# Side-chain swaps in an antibody Fv against a viral DUF1566 protein

The target is a DUF1566 domain-containing protein from Dulem virus 29, and the sequence shown may be a single domain of it.

Target: MKLTWIENKGVLIEIDGEIPHKFIVFKRDIEEKKDWWDGKKACEDIFCRMTTSQELSIIYENKEEINKLMTENGGEPLKEDFYWSSSEYSYNSAWSQSFSNGSIYRSYGKSDGNYVRPVLAF

Starting Fv: VH: EVQLVESGGGLVQPGGSLRLSCAASGFTLSSKEMHWVRQAPGKGLEWVAYIYVEILLKSYADSVKGRFTISADTSKNTAYLQMNSLRAEDTAVYYCARDPDEPSPEFILAYWGQGTLVTVSS VL: DIQMTQSPSSLSASVGDRVTITCRASQSINDALAWYQQKPGKAPKLLIYSASTLESGVPSRFSGSRSGTDFTLTISSLQPEDFATYYCQQALLLPLTFGQGTKVEIK

Predicted structure:
Amino acid sequence: MKLTWIENKGVLIEIDGEIPHKFIVFKRDIEEKKDWWDGKKACEDIFCRMTTSQELSIIYENKEEINKLMTENGGEPLKEDFYWSSSEYSYNSAWSQSFSNGSIYRSYGKSDGNYVRPVLAF
Amino acid sequence: EVQLVESGGGLVQPGGSLRLSCAASGFTLSSKEMHWVRQAPGKGLEWVAYIYVEILLKSYADSVKGRFTISADTSKNTAYLQMNSLRAEDTAVYYCARDPDEPSPEFILAYWGQGTLVTVSS
Amino acid sequence: DIQMTQSPSSLSASVGDRVTITCRASQSINDALAWYQQKPGKAPKLLIYSASTLESGVPSRFSGSRSGTDFTLTISSLQPEDFATYYCQQALLLPLTFGQGTKVEIK
């Protein structure tokens, strides 16, 4: 796994494997906690998307290096709070993850507020 | 009838590897959540790993993270636990378990296999 | 992680006794608590989920309740087949955590 700062965008994550995967963790959160629909739309308005739950877990496992790169390059570190993923569990609930301790949760209703960190995919 | 049958346990030296299998019948894995839970001799239950096959979401207990890998092969209707760098404290009966028939926001272990014994000893 | 503190670790009781086992969560988990019964050499069996809902086929002498972060499993009249070890499990989030277990023994 390789982490690189991309000027004006954020932290590029490159994952080697049988099917290589890469995405850019955007340099800042969407302002304020958003419900799931508003968070999703806010990402799309800036030509990004929400992370999948798998991507969110990858970001969490690497949060120390990602936050170091963010701080060093004028980005916003990930907060010690819950973040939304685009992964749905039901029509009115979606997966989220705590960035304080890594806990994974699926019973938040989409109308609840969580933070959103956009990603750019290739 | 829902049935879960674990296999692949045995005696292994510290630092060794084993792959456990959880053969499922009476349902298809593709839409289900599978867990591994272990119980050391004379001790309580300890959650080990989780997979939600539909979205390829995986989660691990801190005690096994980086050493164990959960997976599923839907063509064989079987979940697996690859255990590497085994330690004496990994000695336990390993159970696989499945979520309820109906979707639930809670992580409930509704069906259990009968377990397979892993002994890690010099 | 959410710690589950279960008590007592063991108890001795006679057939017909009312038995109460408690479990405390280290933080709010709403009603997301399950109870399991395990007999020696057997896999655990789900008894109660969502704090108070009995799993299908579980006898009505079993009940569960919640007060804040304190949860109780009650067996109203202990039967010979109820001598087992009982575990609570928080079911709100991953990683899942279990209580330490309560062994119910014949007096």
């Amino acid at each position: 796994m390789k982490l690189t700062w991309i000027e004006n965008k954020g932290v590029l994550i490159e994952i080697d494997g049988e099917i290589p995967h890469k995405f850019i963790v955007f340099k800042r959160d969407i302002e304020e906690k958003k419900d799931w629909w508003d968070g999703k739309k806010a990402c799309e308005d800036i030509f990004c998307r929400m992370t999948t739950s798998q991507e969110l877990s990858i970001i969490y496992e690497n949060k120390e290096e990602i936050n170091k790169l963010m701080t060093e390059n004028g980005g916003e570190p990930l907060k010690e709070d819950f973040y939304w993923s685009s992964s749905e569990y039901s029509y009115n609930s979606a997966w989220s993850q705590s960035f304080s301790n890594g806990s994974i949760y699926r019973s938040y209703g989409k109308s609840d507020g969580n933070y959103v960190r956009p990603v750019l995919a290739f | 009838e829902v049935q879960l049958v674990e296999s692949g346990g045995g005696l292994v030296q510290p630092g060794g590897s084993l792959r456990l299998s959880c053969a499922a019948s009476g349902f298809t894995l593709s839409s289900k959540e599978m867990h591994w839970v272990r119980q050391a001799p004379g001790k309580g239950l300890e959650w080990v790993a989780y997979i939600y096959v539909e979205i390829l979401l995986k989660s691990y207990a801190d005690s096994v993270k980086g050493r164990f890998t959960i997976s599923a092969d839907t063509s064989k209707n079987t979940a697996y636990l690859q255990m590497n760098s085994l330690r004496a404290e990994d000695t336990a009966v390993y159970y696989c378990a499945r979520d309820p028939d109906e979707p639930s926001p809670e992580f409930i272990l509704a069906y259990w296999g009968q377990g397979t014994l892993v002994t890690v000893s010099s | 992680d959410i710690q589950m503190t279960q008590s007592p670790s063991s108890l001795s009781a006679s057939v017909g006794d009312r038995v109460t086992i408690t479990c405390r969560a280290s933080q709010s988990i709403n009603d997301a608590l399950a109870w399991y019964q395990q007999k020696p050499g057997k896999a655990p069996k789900l008894l109660i989920y969502s704090a108070s809902t009995l799993e299908s086929g579980v006898p009505s002498r079993f009940s569960g309740s919640r007060s804040g972060t304190d949860f109780t499993l009650t067996i109203s009249s202990l039967q010979p087949e109820d001598f087992a070890t009982y575990y609570c499990q928080q079911a709100l989030l991953l990683p899942l955590t279990f209580g330490q277990g309560t062994k119910v023994e014949i007096k």

The site on the target spans helical residues S53, Q54, S57 and E61, strand residues S103, I104 and Y105, and loop residues Y89, W95, N101, R106 and S107. All structures and binding effects here are predicted, not measured. Residues are numbered sequentially along each chain, not by an antibody convention. Each mutant is made from, and compared with, the best design so far, called the parent.

## Heavy-chain Y52→I/E106→Q

With heavy-chain Y52→I/E106→Q, predicted association is strongly disfavored relative to the parent. Y52 in CDR-H2 lies against target W95, and E106 in CDR-H3 makes a backbone hydrogen bond with target R106. The mutant gives up an aromatic ring and a negative charge, but has no reliable modelled complex to show which matters.

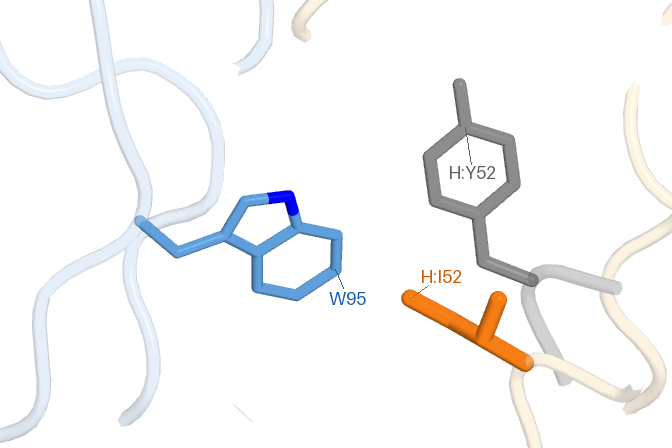
Heavy-chain Y52→I near target W95, with the old side chain gray, the new one orange and the target blue. Each close-up shows one of several predicted models, with close polar atoms joined by dashes; the description keeps to bonds found in a majority of the models.

## Heavy-chain F107→Y

Were the binder to take on heavy-chain F107→Y, the predicted result would be a large loss of binding. F107 in CDR-H3 rests against target W95 and R106. An added hydroxyl may be hard to accommodate in this parent, though the mutant's placement is too uncertain to tell.

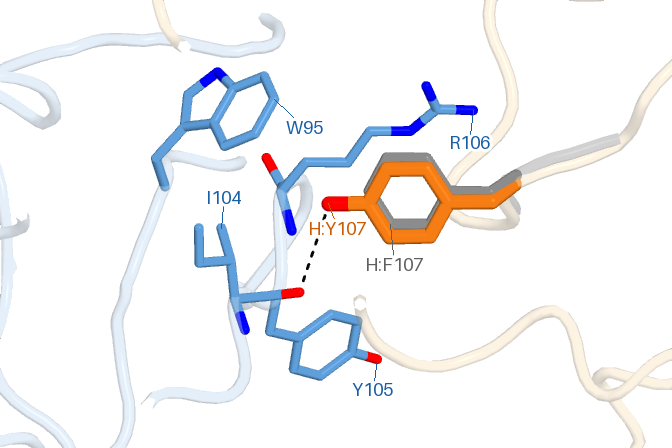
Heavy-chain F107→Y with target W95, I104, Y105 and R106.

## Heavy-chain Y52→M

If the binder undergoes heavy-chain Y52→M, its complex is expected to form less readily. Methionine still meets target W95, and heavy-chain L56 and K58 gain contacts with target I19 and E18, respectively. However, heavy-chain I55 leaves target W95, and heavy-chain P105 loses its hold on target R106 and S107. The tyrosine may therefore help position the surrounding loops.

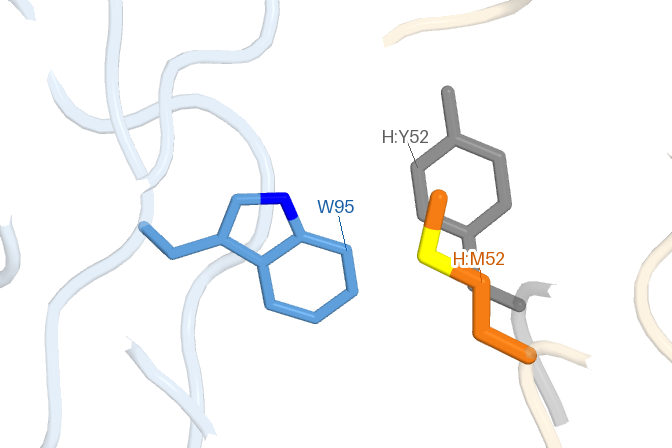
Heavy-chain Y52→M beside target W95.

## Heavy-chain L57→W

When heavy-chain L57→W is applied, predicted binding weakens sharply. The CDR-H2 leucine nestles among target S53, W95 and I104. No dependable complex emerges with tryptophan, plausibly because it is too bulky for that space.

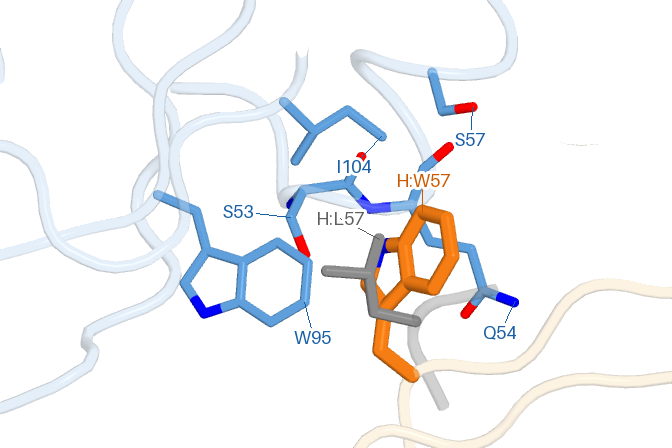
Heavy-chain L57→W among target S53, Q54, S57, W95 and I104.

## Heavy-chain Y50→R

For the binder carrying heavy-chain Y50→R, computed association is heavily disfavored. Y50 in CDR-H2 contacts target W95, and arginine replaces its ring with a positive charge near target R106. Lost packing or repulsion could be responsible, but the mutant cannot be placed with confidence.

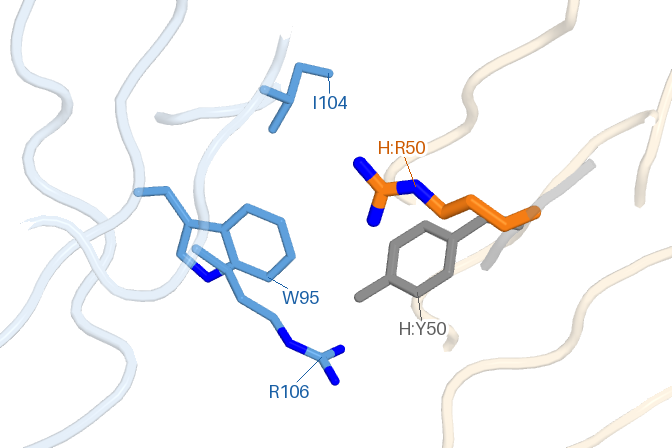
Heavy-chain Y50→R with target W95, I104 and R106.

## Heavy-chain D99→E/P103→E/S104→T

Were the binder to adopt heavy-chain D99→E/P103→E/S104→T, all in CDR-H3, predicted binding would improve. D99 has no stable target contact, whereas the longer E99 forms a salt bridge with target R106. E103, like the proline, only grazes target Y89, and T104 retains the backbone hydrogen bonds with target Y89 and R106. Heavy-chain Y52 loosens from target W95. The salt bridge is a plausible source of the gain, although no swap is isolated. This mutant becomes the parent.

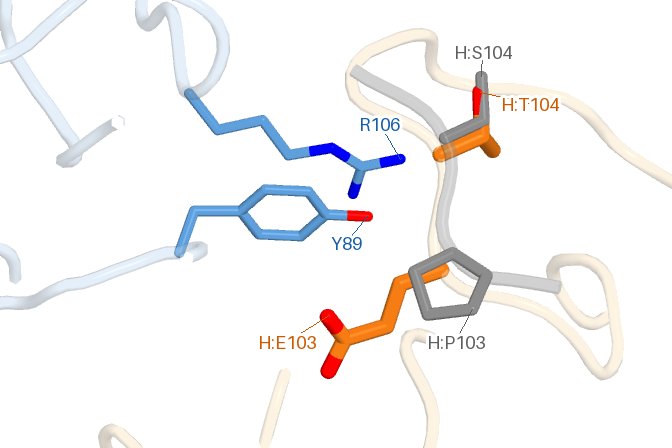
Heavy-chain S104→T and P103→E with target Y89 and R106.

## Heavy-chain E99→D and light-chain L92→I/L94→F

If the binder undergoes heavy-chain E99→D and light-chain L92→I/L94→F, the complex is predicted to form far less readily. The heavy-chain swap shortens the acid that reaches target R106. In CDR-L3, L92 lies on target Y105, while L94 contacts target I104 and pairs with it backbone to backbone. Reshaping these leucines may spoil the fit, but no credible structure is available to separate the effects.

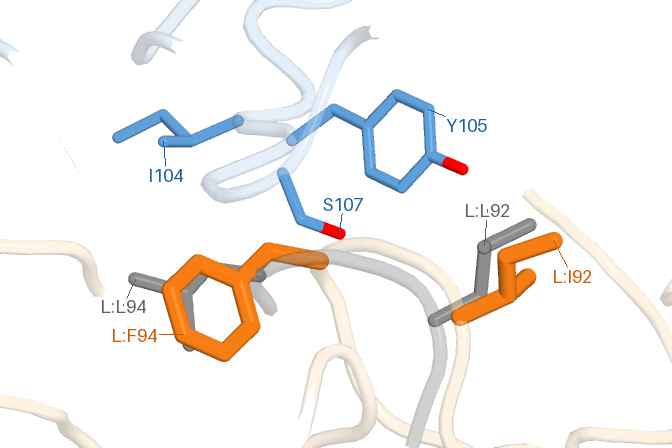
Light-chain L94→F and L92→I with target I104, Y105 and S107.

## Light-chain L93→A

When light-chain L93→A is applied, modelled binding strengthens. This CDR-L3 leucine touches target S103 and Y105, and alanine keeps only the Y105 contact. The lost contact does not explain the gain, though a smaller side chain may let the loop settle against the strand. The swap is carried forward.

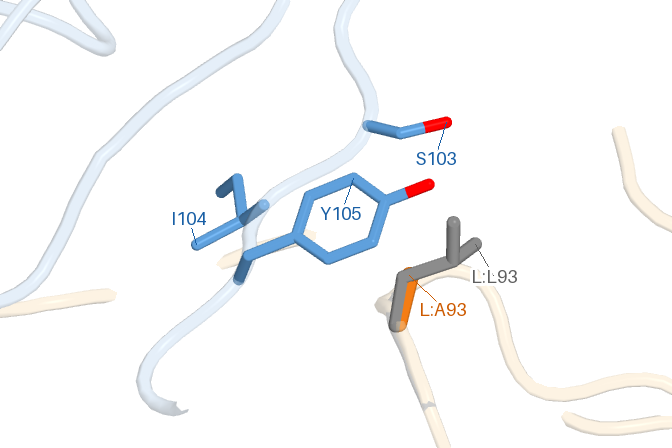
Light-chain L93→A beside target S103, I104 and Y105.

## Heavy-chain Y50→H/K58→L/F107→I

With heavy-chain Y50→H/K58→L/F107→I, predicted association is disfavored relative to the parent. H50 only brushes target W95, and I107 keeps target R106 but loses W95. In CDR-H2, L58 drops the lysine's marginal contacts with target E18 and S57, and L56 leaves target Q54. Heavy-chain E33 gains contact with target W95, yet reduced aromatic packing there may outweigh it.

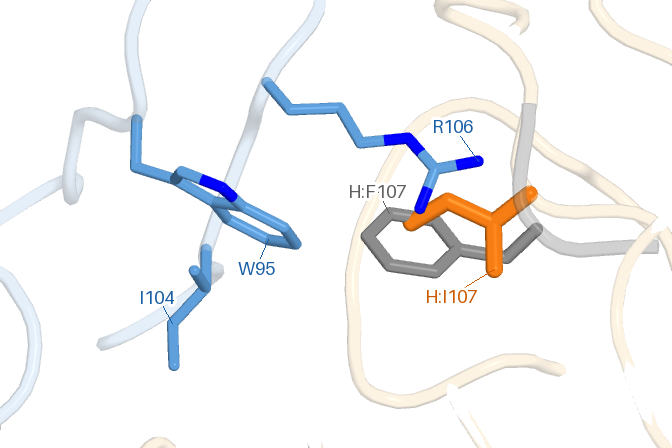
Heavy-chain F107→I with target W95, I104 and R106.

## Heavy-chain E33→S/E99→K and light-chain L94→A

Were the binder to take on heavy-chain E33→S/E99→K and light-chain L94→A, it would be expected to lose much of its binding. E33 in CDR-H1 and E99 form salt bridges with target R106, which neither replacement can make, and lysine may repel it. Alanine also offers target I104 less surface. These remain inferences, since the mutant has no well-defined binding mode.

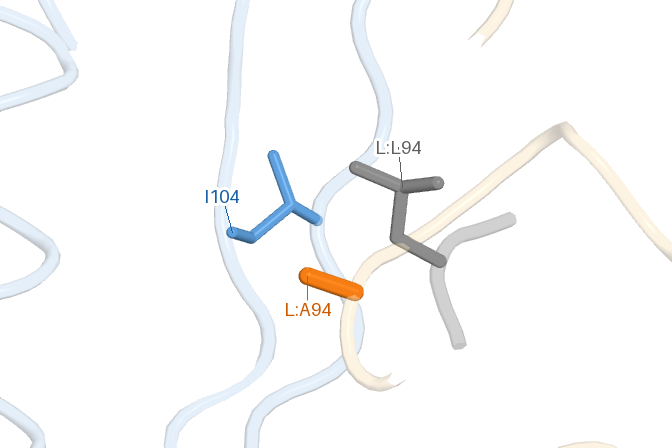
Light-chain L94→A beside target I104.

## Heavy-chain I108→L and light-chain A91→G

If the binder undergoes heavy-chain I108→L and light-chain A91→G, the complex is predicted to form more readily. Neither original residue, in CDR-H3 and CDR-L3 respectively, steadily contacts the target. L108 just reaches target R106, and G91 remains out of contact. Heavy-chain E33 now packs against target W95, while heavy-chain P105 leaves target S107. The benefit may come indirectly, through loop shape. Both swaps are kept.

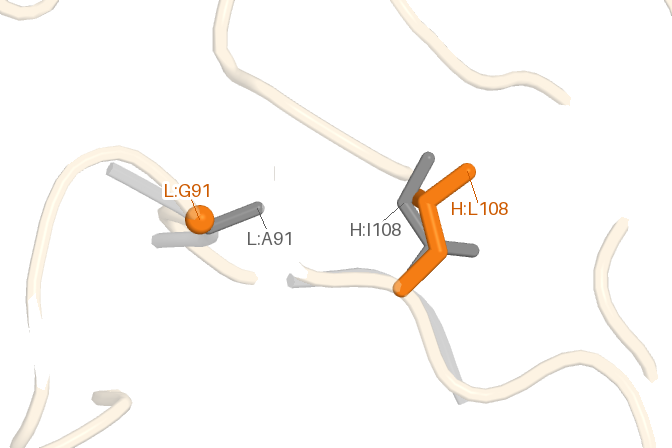
Heavy-chain I108→L and light-chain A91→G, with no target residue close enough to be drawn.

## Heavy-chain L56→Q/E103→V

When heavy-chain L56→Q/E103→V is applied, computed binding weakens. L56 in CDR-H2 packs against target Q54, which the polar glutamine scarcely reaches. V103 sits closer against target Y89 than the glutamate does, but removes a negative charge. Either the lost packing or the lost charge could account for the decline.

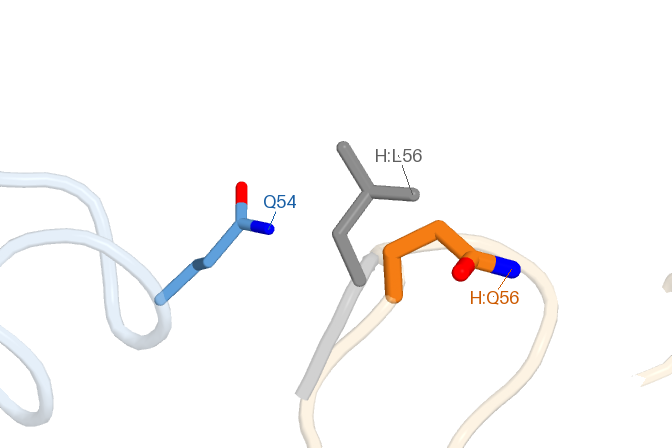
Heavy-chain L56→Q beside target Q54.

## Heavy-chain Y52→T/F107→I

For the binder carrying heavy-chain Y52→T/F107→I, predicted association is strongly disfavored. T52 loses the tyrosine's faint contact with target W95, and I107 again holds only target R106. Heavy-chain E33 and I55 also leave target W95, and the E33 salt bridge breaks. New contacts of heavy-chain Y50 with target W95 and heavy-chain P105 with target S107 do not compensate. Removing both rings appears to unsettle the center of the interface.

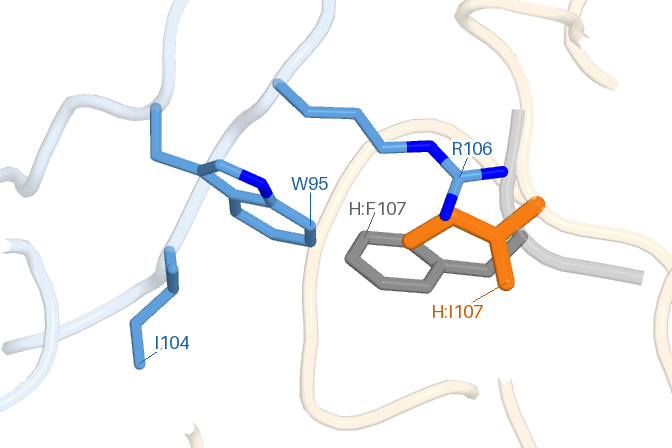
Heavy-chain F107→I alongside target W95, I104 and R106.

## Heavy-chain S59→T/F107→L and light-chain L94→V

Were the binder to acquire heavy-chain S59→T/F107→L and light-chain L94→V, the predicted loss of binding would be large. T59 in CDR-H2 turns a glancing contact with target I104 into packing, whereas light-chain V94 keeps its backbone bond to I104 but loses its packing. Heavy-chain L107 retains target R106 but not W95. Heavy-chain E33 also leaves W95, and heavy-chain P105 loses its bond with R106. The smaller side chains at 107 and 94 probably fill the site less well.

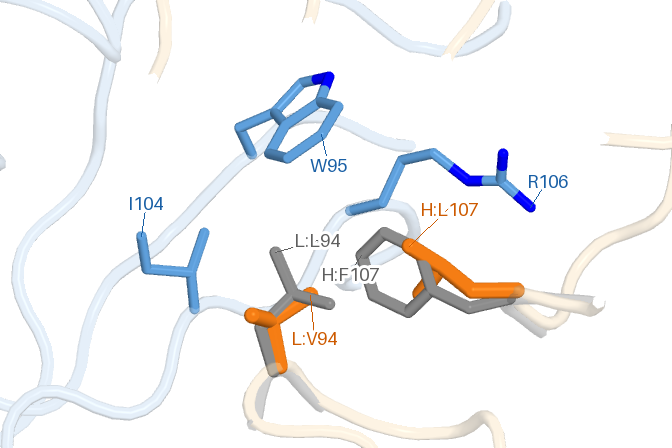
Light-chain L94→V and heavy-chain F107→L with target W95, I104 and R106.

## Heavy-chain S31→D/F107→Y and light-chain N30→I

If the binder undergoes heavy-chain S31→D/F107→Y and light-chain N30→I, the complex is expected to form about as readily as the parent's. Positions 31 (CDR-H1) and 30 (CDR-L1) have no stable target contact before or after. Y107 stays against target R106 and trades packing on target W95 for hydrogen bonds with W95 and the target I104 backbone. The contrast with F107→Y alone suggests that tolerance for the hydroxyl depends on the surrounding sequence. The parent is retained.

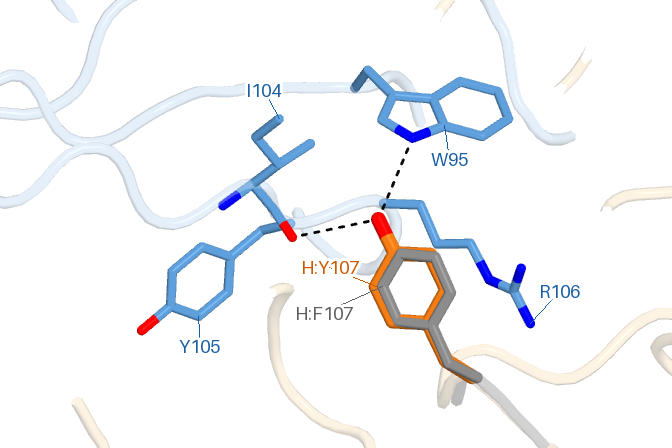
Heavy-chain F107→Y among target W95, I104, Y105 and R106.

## The final design

The best design carries heavy-chain D99→E/P103→E/S104→T/I108→L and light-chain A91→G/L93→A. It is predicted to bind far better than the starting Fv, with a confidently modelled interface.

Final Fv: VH: EVQLVESGGGLVQPGGSLRLSCAASGFTLSSKEMHWVRQAPGKGLEWVAYIYVEILLKSYADSVKGRFTISADTSKNTAYLQMNSLRAEDTAVYYCAREPDEETPEFLLAYWGQGTLVTVSS VL: DIQMTQSPSSLSASVGDRVTITCRASQSINDALAWYQQKPGKAPKLLIYSASTLESGVPSRFSGSRSGTDFTLTISSLQPEDFATYYCQQGLALPLTFGQGTKVEIK

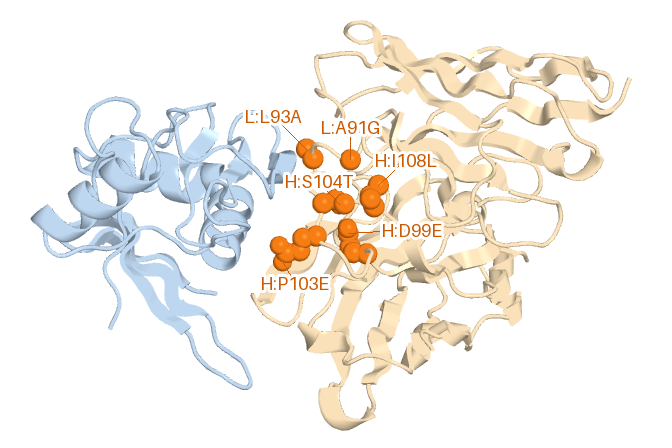
The final complex, with the target pale blue, the binder pale orange and side chains that differ from the start as orange spheres.

## What the target wants from a binder

The predictions favor an interface centered on target R106 and W95. R106 is best met by glutamates at heavy-chain 33 and 99 and by backbone hydrogen bonds with heavy-chain 104–106. W95 suits nonpolar packing from heavy-chain I55, L57 and F107, with tyrosines retained at heavy-chain 50 and 52.

Along the target strand, they favor light-chain leucines at 92 and 94, against Y105 and I104 respectively, with a small alanine between them. At the edge, heavy-chain L56 covers target Q54, and heavy-chain framework K65 pairs with target E61.

The predictions disfavor positive charge near target R106, tryptophan at heavy-chain 57 and nonaromatic residues at heavy-chain 52 or 107, while tyrosine at 107 is at best neutral. Several of these preferences rest on combined swaps and are correspondingly less certain.